Minibinder design review: archease from Ignavibacteria

The starting design is a helical minibinder of 86 residues that sits against archease from Ignavibacteria through its first and third helices. All structures and binding outcomes here come from a model, and none has been measured.

Target sequence: MPYKFIEHPADIAVEVDGSSIEELFKSACYAWREAAMDLTSFNKESSKKFIFNGITPEILLIELLSELNFQLYSKKWVFVTIQNLLIEKTDNDYHLEIELFGQTFHPEIHRMKEEIKAITYHQMKIEKIGNQLKTMIVFDV

Starting design: MSRAERLARIIRDLIARLIEVAREMERYIRKVARQARRRFGGPDPADVRRYFLAKLARDREYRGYRSYYRALRHNLILNLEALAAQ

The predicted pose of the binder on its target:
Amino acid sequence: MPYKFIEHPADIAVEVDGSSIEELFKSACYAWREAAMDLTSFNKESSKKFIFNGITPEILLIELLSELNFQLYSKKWVFVTIQNLLIEKTDNDYHLEIELFGQTFHPEIHRMKEEIKAITYHQMKIEKIGNQLKTMIVFDV
Amino acid sequence: MSRAERLARIIRDLIARLIEVAREMERYIRKVARQARRRFGGPDPADVRRYFLAKLARDREYRGYRSYYRALRHNLILNLEALAAQ
């Protein structure tokens, strides 16, 4: 499984996995979306591209998830598929490009779950375990 | 380009994004304020203000702007600390 939700006393915790850094980031996007809403009756109506820069991959991941969260709550837009996701390292710095297909979220017909207030840095550390990259993510609700 | 120069560029871009988000958030807050005035408009500004503050506190779109702004600010602080260590 690319992600598994873990019992947490107050917030939503998820363990995400990937065979590469790009796959780990995709897993995190899908985990966020599962925590945020029920994905039914959605279509690929529009595309959006985002570019992020950060000094660690953890910072990039938080920026990406924070953007998705912002798109949902403030722009009423949700991704349906990830068309492309590329991460490049230059020296000790990281560059992320992502293209998403998605649509306008209509709260009157699409169901949101509990509001995710923030993506936290708590317990986020991307580590290689065997042939997989793994991290915990805690969504503040 | 040196790491210091890259960090400075990233910081500049984060500041620009923070300004952009703040402007969007202000426009949204003004929209909510206008709705409050239309709904509860009367001679007493305190009634309008009370309704406005209550409406804003429950508004998920406003909370989305606020949360995103805070995330950008945190990232800016991390990059400033990294630059200072150069």

On binder helix 1, R3 and R6 form salt bridges with the target's acidic D91/D93 patch, I10 rests against target N53, and E24 pairs with target K75. Helix 3 carries the rest. Near its beginning, R60 and R63 meet target E115, while E61, Y65 and Y68 lie along the target helix bearing E67, F70 and S74. Further on, binder N75 hydrogen-bonds to target E63, and H74 and L78 cover the target's I59/Y121 surface.

Each round alters the binder and is compared with the parent sequence, meaning the best design so far.

Round 1. R60P is predicted to stabilize the complex. Arginine and proline both lie against target E115, so the contacts do not explain the gain. Proline restricts the backbone and often suits the beginning of a helix, so it may help set the start of helix 3. P60 joins the parent sequence.

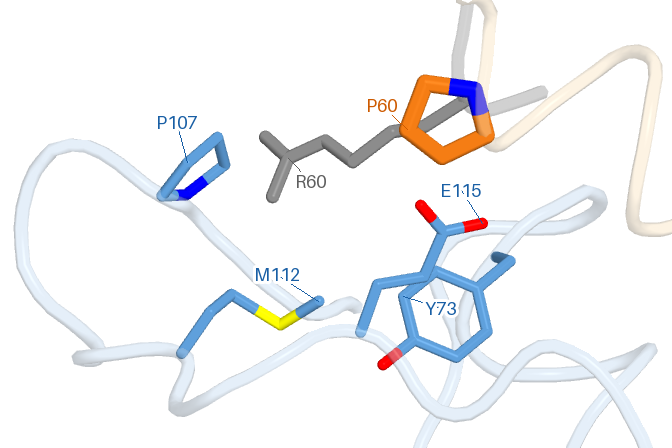
R60P near target Y73, P107, M112 and E115, with the old side chain in gray, the new one in orange and target residues in blue. Throughout, dashed lines are the polar contacts of just the one model drawn; some don't hold up in repeat predictions, and the text doesn't count them.

Round 2. Together, R6Q, Y65I, A71G and N75D are predicted to destabilize the complex severely, and the model cannot place the binder reliably. Glutamine cannot keep R6's salt bridges to target D91 and D93, and isoleucine removes a ring from target F70. Aspartate puts a negative charge where N75 hydrogen-bonded to target E63, and glycine tends to weaken helices. Any of these could contribute, and the parent sequence stays.

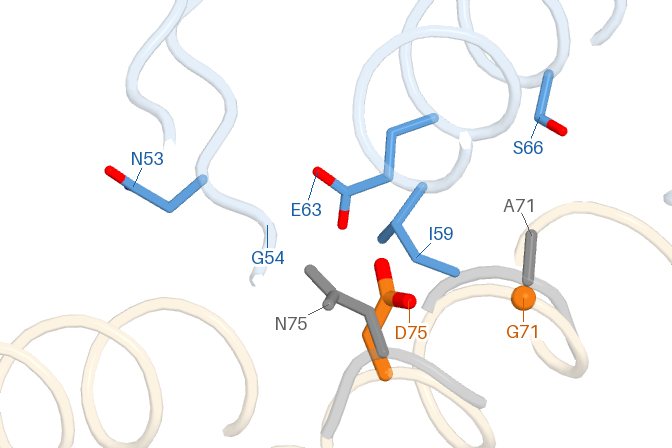
N75D and A71G, with the variant laid onto the earlier pose, near target N53, G54, I59, E63 and S66.

Round 3. A large predicted destabilization follows I10M, R17K, Y65W and L78K. Binder R17's salt bridge to target E67 is lost with lysine. W65 reaches target K75 but lacks the backbone hydrogen bond to target S74, and binder E24 loses its pairing with K75. M10 still meets target N53, while K78 brings a charge against the nonpolar target I55 and I59. That mismatch is plausibly costly, though untested alone, and the set is dropped.

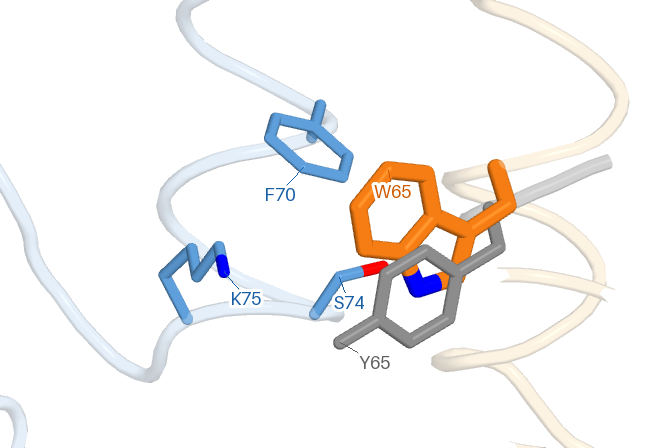
Y65W beside target F70, S74 and K75.

Round 4. The combination of E61I, Y68K, A71I and L78M is predicted to stabilize the complex. I71 fills in against target I62 and E63, where alanine only grazed target S66, and M78 spans target I55 as well as I59. K68 turns a hydrogen bond with target E67 into a salt bridge and stays against target F70. I61 keeps the backbone hydrogen bond to target S74 but gives up a salt bridge with target K76. Elsewhere, binder R17 gains a hydrogen bond to the target backbone at I51, while binder Y65 and S67 lose theirs to the target. Fuller nonpolar packing and the new charge pair may explain the gain, but no substitution can be singled out. All four enter the parent sequence.

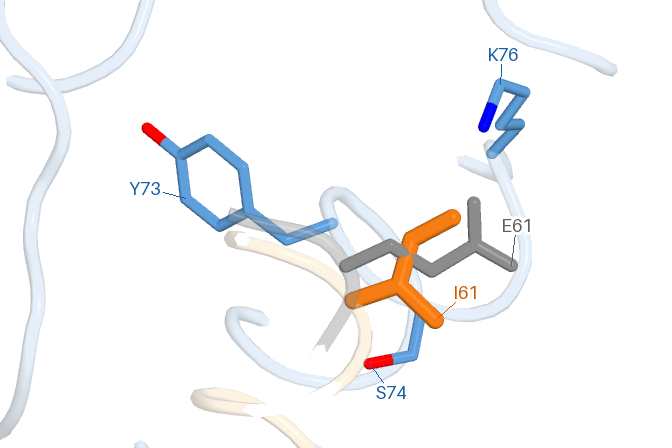
E61I beside target Y73, S74 and K76.

Round 5. R3Y alone is predicted to destabilize the complex sharply. The tyrosine leans on target N92, but arginine's salt bridge to target D93 is gone, as is binder A82's contact with target I55. A neutral ring appears to be a poor replacement for a positive charge here, and R3 stays.

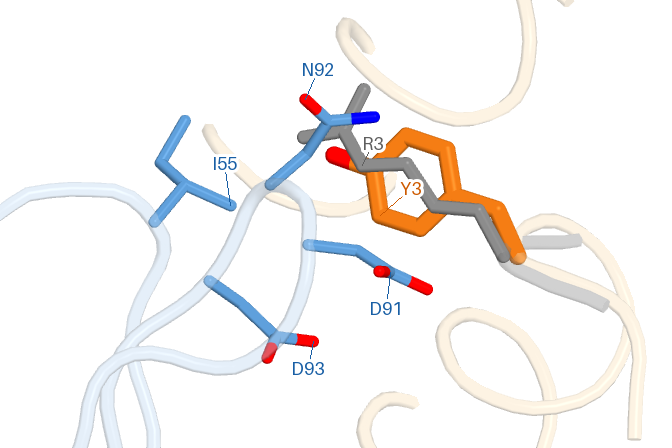
R3Y near target I55, D91, N92 and D93.

Round 6. With K55R, the predicted stability of the complex is essentially unchanged. The position is on binder helix 2, where neither side chain makes lasting contact with the target, and the charge is conserved. The parent sequence keeps K55.

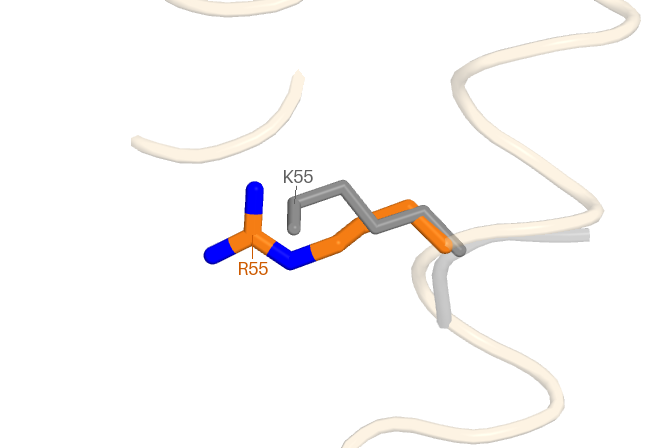
K55R, with no target residue close enough to be drawn.

Round 7. R3Y, I10L, G64Y and L72V are predicted to destabilize the complex greatly, leaving no dependable binding mode. R3Y was already costly alone and may be enough to account for this. Tyrosine could also crowd the spot where G64 skims target F70 and S74. The milder changes, beside target N53 and E63, cannot be judged separately, and none is kept.

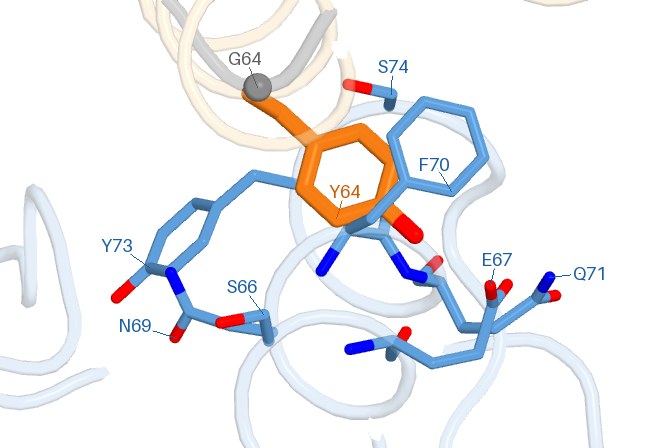
G64Y, with the variant laid onto the earlier pose, near target S66, E67, F70, Y73 and S74.

Round 8. For L7V, the model predicts a strongly destabilized complex. Leucine only brushes target I55 and D93, and valine brushes just D93, which explains little. However, binder R17 loses its bond to the target I51 backbone, and binder A82 leaves target I55. The shorter, branched valine may weaken helix 1 or alter how it sits, and L7 remains.

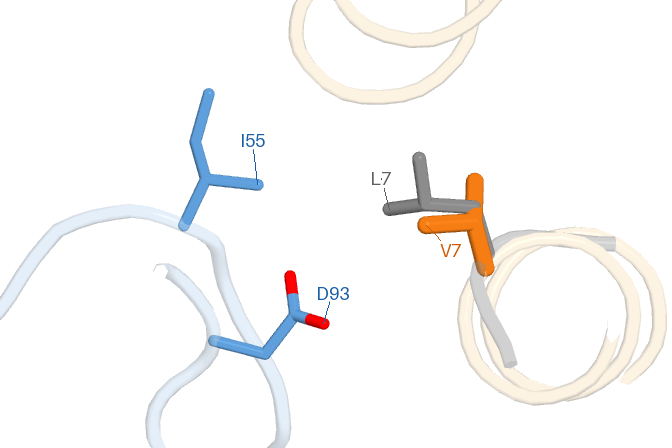
L7V near target I55 and D93.

Round 9. Making I61T, K68Y, L72R and A82L at once is predicted to destabilize the complex markedly. Locally, much looks attractive: T61 adds hydrogen bonds to target Y73 and K76, R72 forms a salt bridge with target E63, and L82 stays against target I55. But the binder shifts, position 68 loses its salt bridge to target E67, and binder R3 separates from target D93. The new contacts apparently do not repay these losses, so the parent sequence stands.

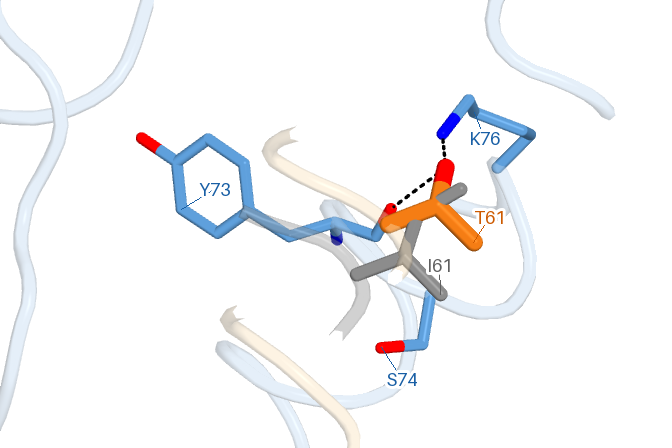
I61T beside target Y73, S74 and K76.

Round 10. The complex is predicted to be heavily destabilized by R3H, I10N, G64L and K68L, and the binder's placement becomes uncertain. Mostly neutral histidine and nonpolar leucine remove the positive partners of target D93 and E67. Asparagine makes the contact with target N53 polar, and L64 adds bulk near target F70. These effects cannot be separated, and the set is discarded.

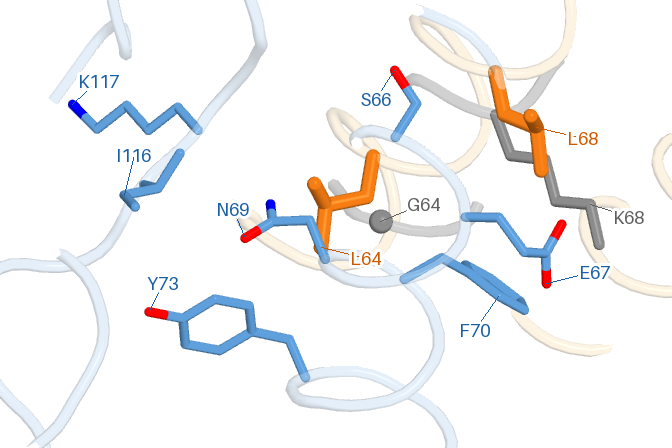
G64L and K68L, with the variant laid onto the earlier pose, near target S66, E67, F70, Y73 and K117.

Round 11. N79D is predicted to destabilize the complex. Asparagine sits at the edge of target I55, and aspartate lightly touches both I55 and I59, where its charge probably fits poorly. Binder R17 also moves from the target I51 backbone to target E63. N79 is retained.

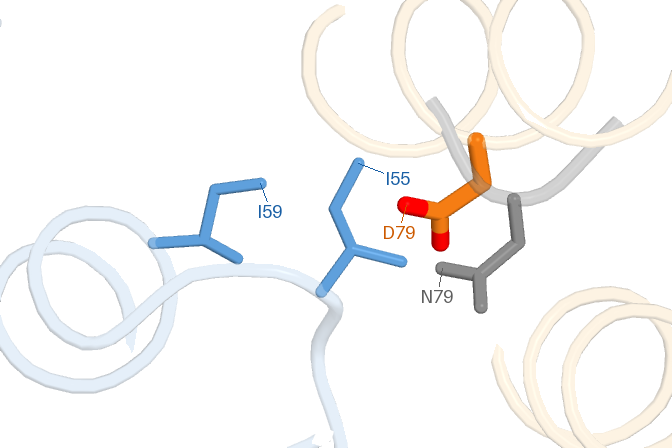
N79D near target I55 and I59.

Round 12. H74L leaves the complex about as stable as before in the prediction. Leucine preserves histidine's contact with target Y121 and adds one with target I59. This surface seems to accept either side chain, and the parent sequence keeps H74.

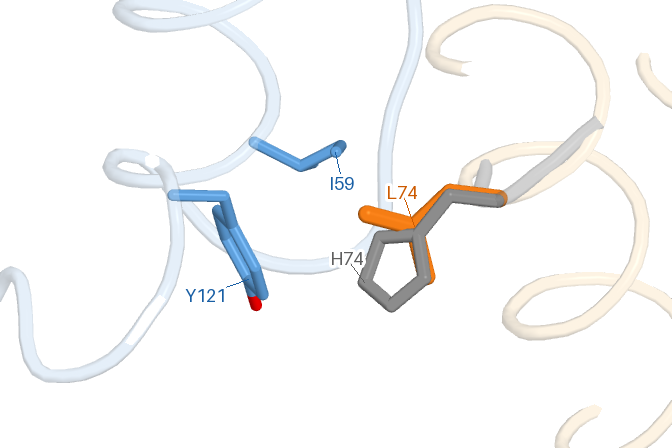
H74L beside target I59 and Y121.

Round 13. R6V brings a steep predicted destabilization. Valine touches target N92 and D93 but cannot replace arginine's salt bridges to target D91 and D93. Binder R3 loses its own bridge to D93, and binder P60 comes away from target E115. This suggests that the two arginines anchor helix 1 together, and R6 stays.

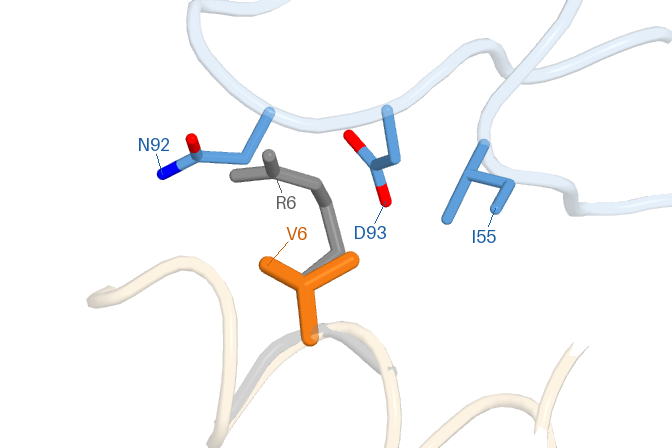
R6V, with the old binder laid onto the new pose, near target I55, N92 and D93.

Round 14. The model predicts that I10D destabilizes the complex. Both side chains lie against target N53, so the contacts alone give no reason. Partly burying a charge in place of a nonpolar group is a likely cost, and I10 is kept.

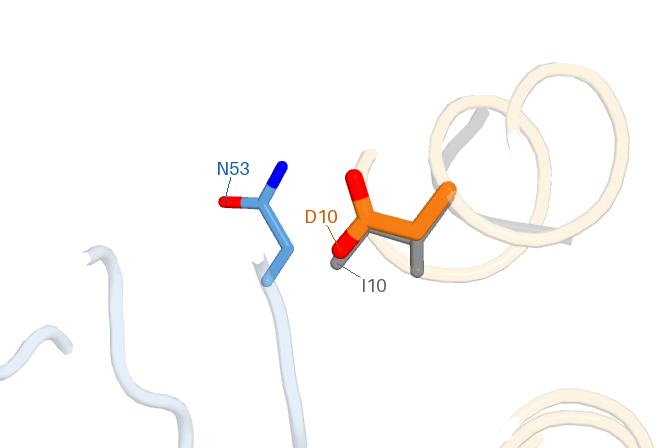
I10D beside target N53.

Round 15. On its own, L72R is predicted to destabilize the complex drastically, with no trustworthy placement of the binder. Leucine only grazes target E63, and arginine might seem a natural partner for it, yet even the pairing seen in round 9 came with a shifted binder. Leucine may support the binder's own packing, or arginine may disturb the neighboring contacts to E63. L72 stays.

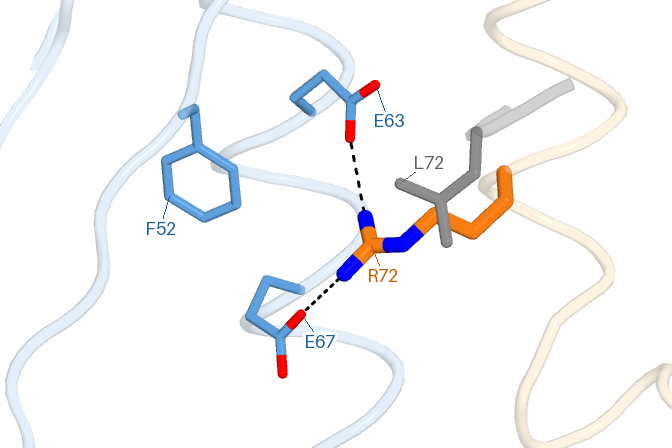
L72R near target F52, E63 and E67.

Round 16. P60N, I61T, R63E and L72R together are predicted to destabilize the complex severely, and the binding mode is again unresolved. L72R could account for this unaided. In addition, the glutamate replaces a salt bridge to target E115 with likely repulsion, although it might suit target K117. The proline against target Y73 and E115 and the isoleucine against target S74 also go. Nothing is carried forward.

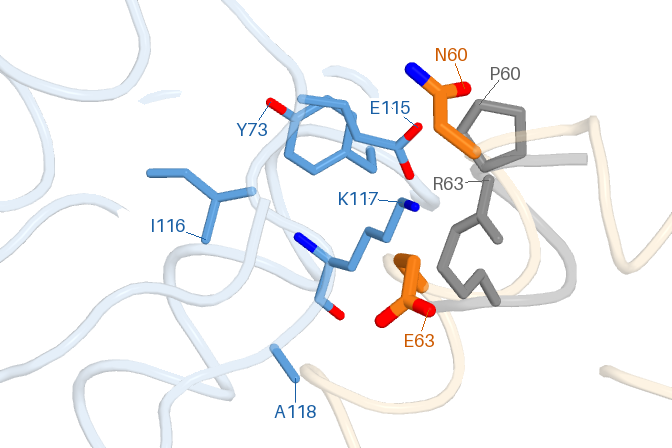
P60N and R63E, with the variant laid onto the earlier pose, near target Y73, E115, I116, K117 and A118.

Round 17. N75F is predicted to destabilize the complex greatly. Phenylalanine lies against target I59, I62 and E63, but cannot make asparagine's hydrogen bonds to target E63 and the target N53 backbone. The ring probably leaves those polar groups covered and unpaired, so N75 remains.

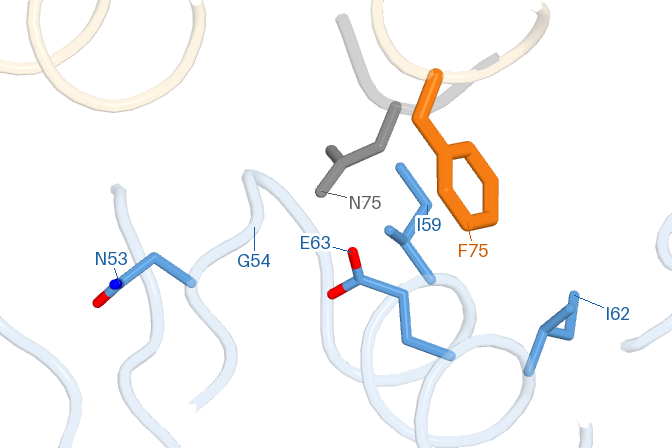
N75F among target N53, G54, I59, I62 and E63.

The best design is the parent sequence from round 4, carrying R60P, E61I, Y68K, A71I and L78M. It is predicted to form a far more stable complex than the starting design, and the model is confident of its interface.

Final design: MSRAERLARIIRDLIARLIEVAREMERYIRKVARQARRRFGGPDPADVRRYFLAKLARDPIYRGYRSKYRILRHNLIMNLEALAAQ

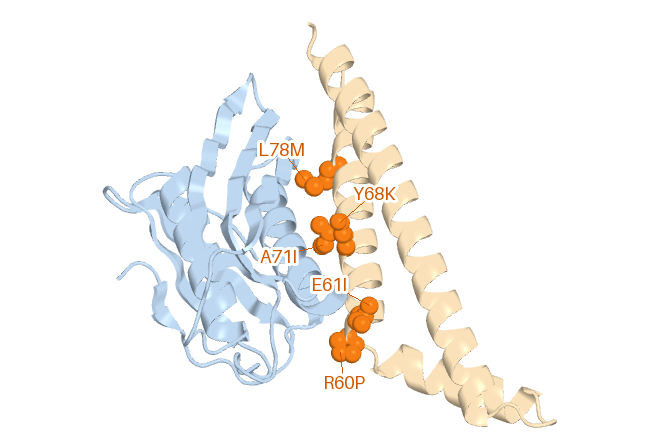
The final complex, with the target in pale blue, the binder in pale orange and side chains that differ from the start as orange spheres.

Against this target, the predictions favor arginines at binder positions 3 and 6, facing the acidic D91/D93 patch, and asparagine at 75, bonded to target E63 and the N53 backbone. They favor proline at 60, near target Y73 and E115, and retaining L7, I10 and L72 despite their modest contacts. Supported only as a group are I61 against target S74, K68 paired with target E67, and nonpolar I71 and M78 over target I55, I59 and I62. Binder R17, E24, R63 and Y65 also contribute contacts but are never tested alone. Position 74 accepts histidine or leucine, and position 55 lysine or arginine.

The predictions argue against neutral residues at binder positions 3 and 6, aspartate at 10 or 79, valine at 7, arginine at 72 and phenylalanine at 75. They give little reward for extra contacts that come at the expense of the anchoring salt bridges and hydrogen bonds.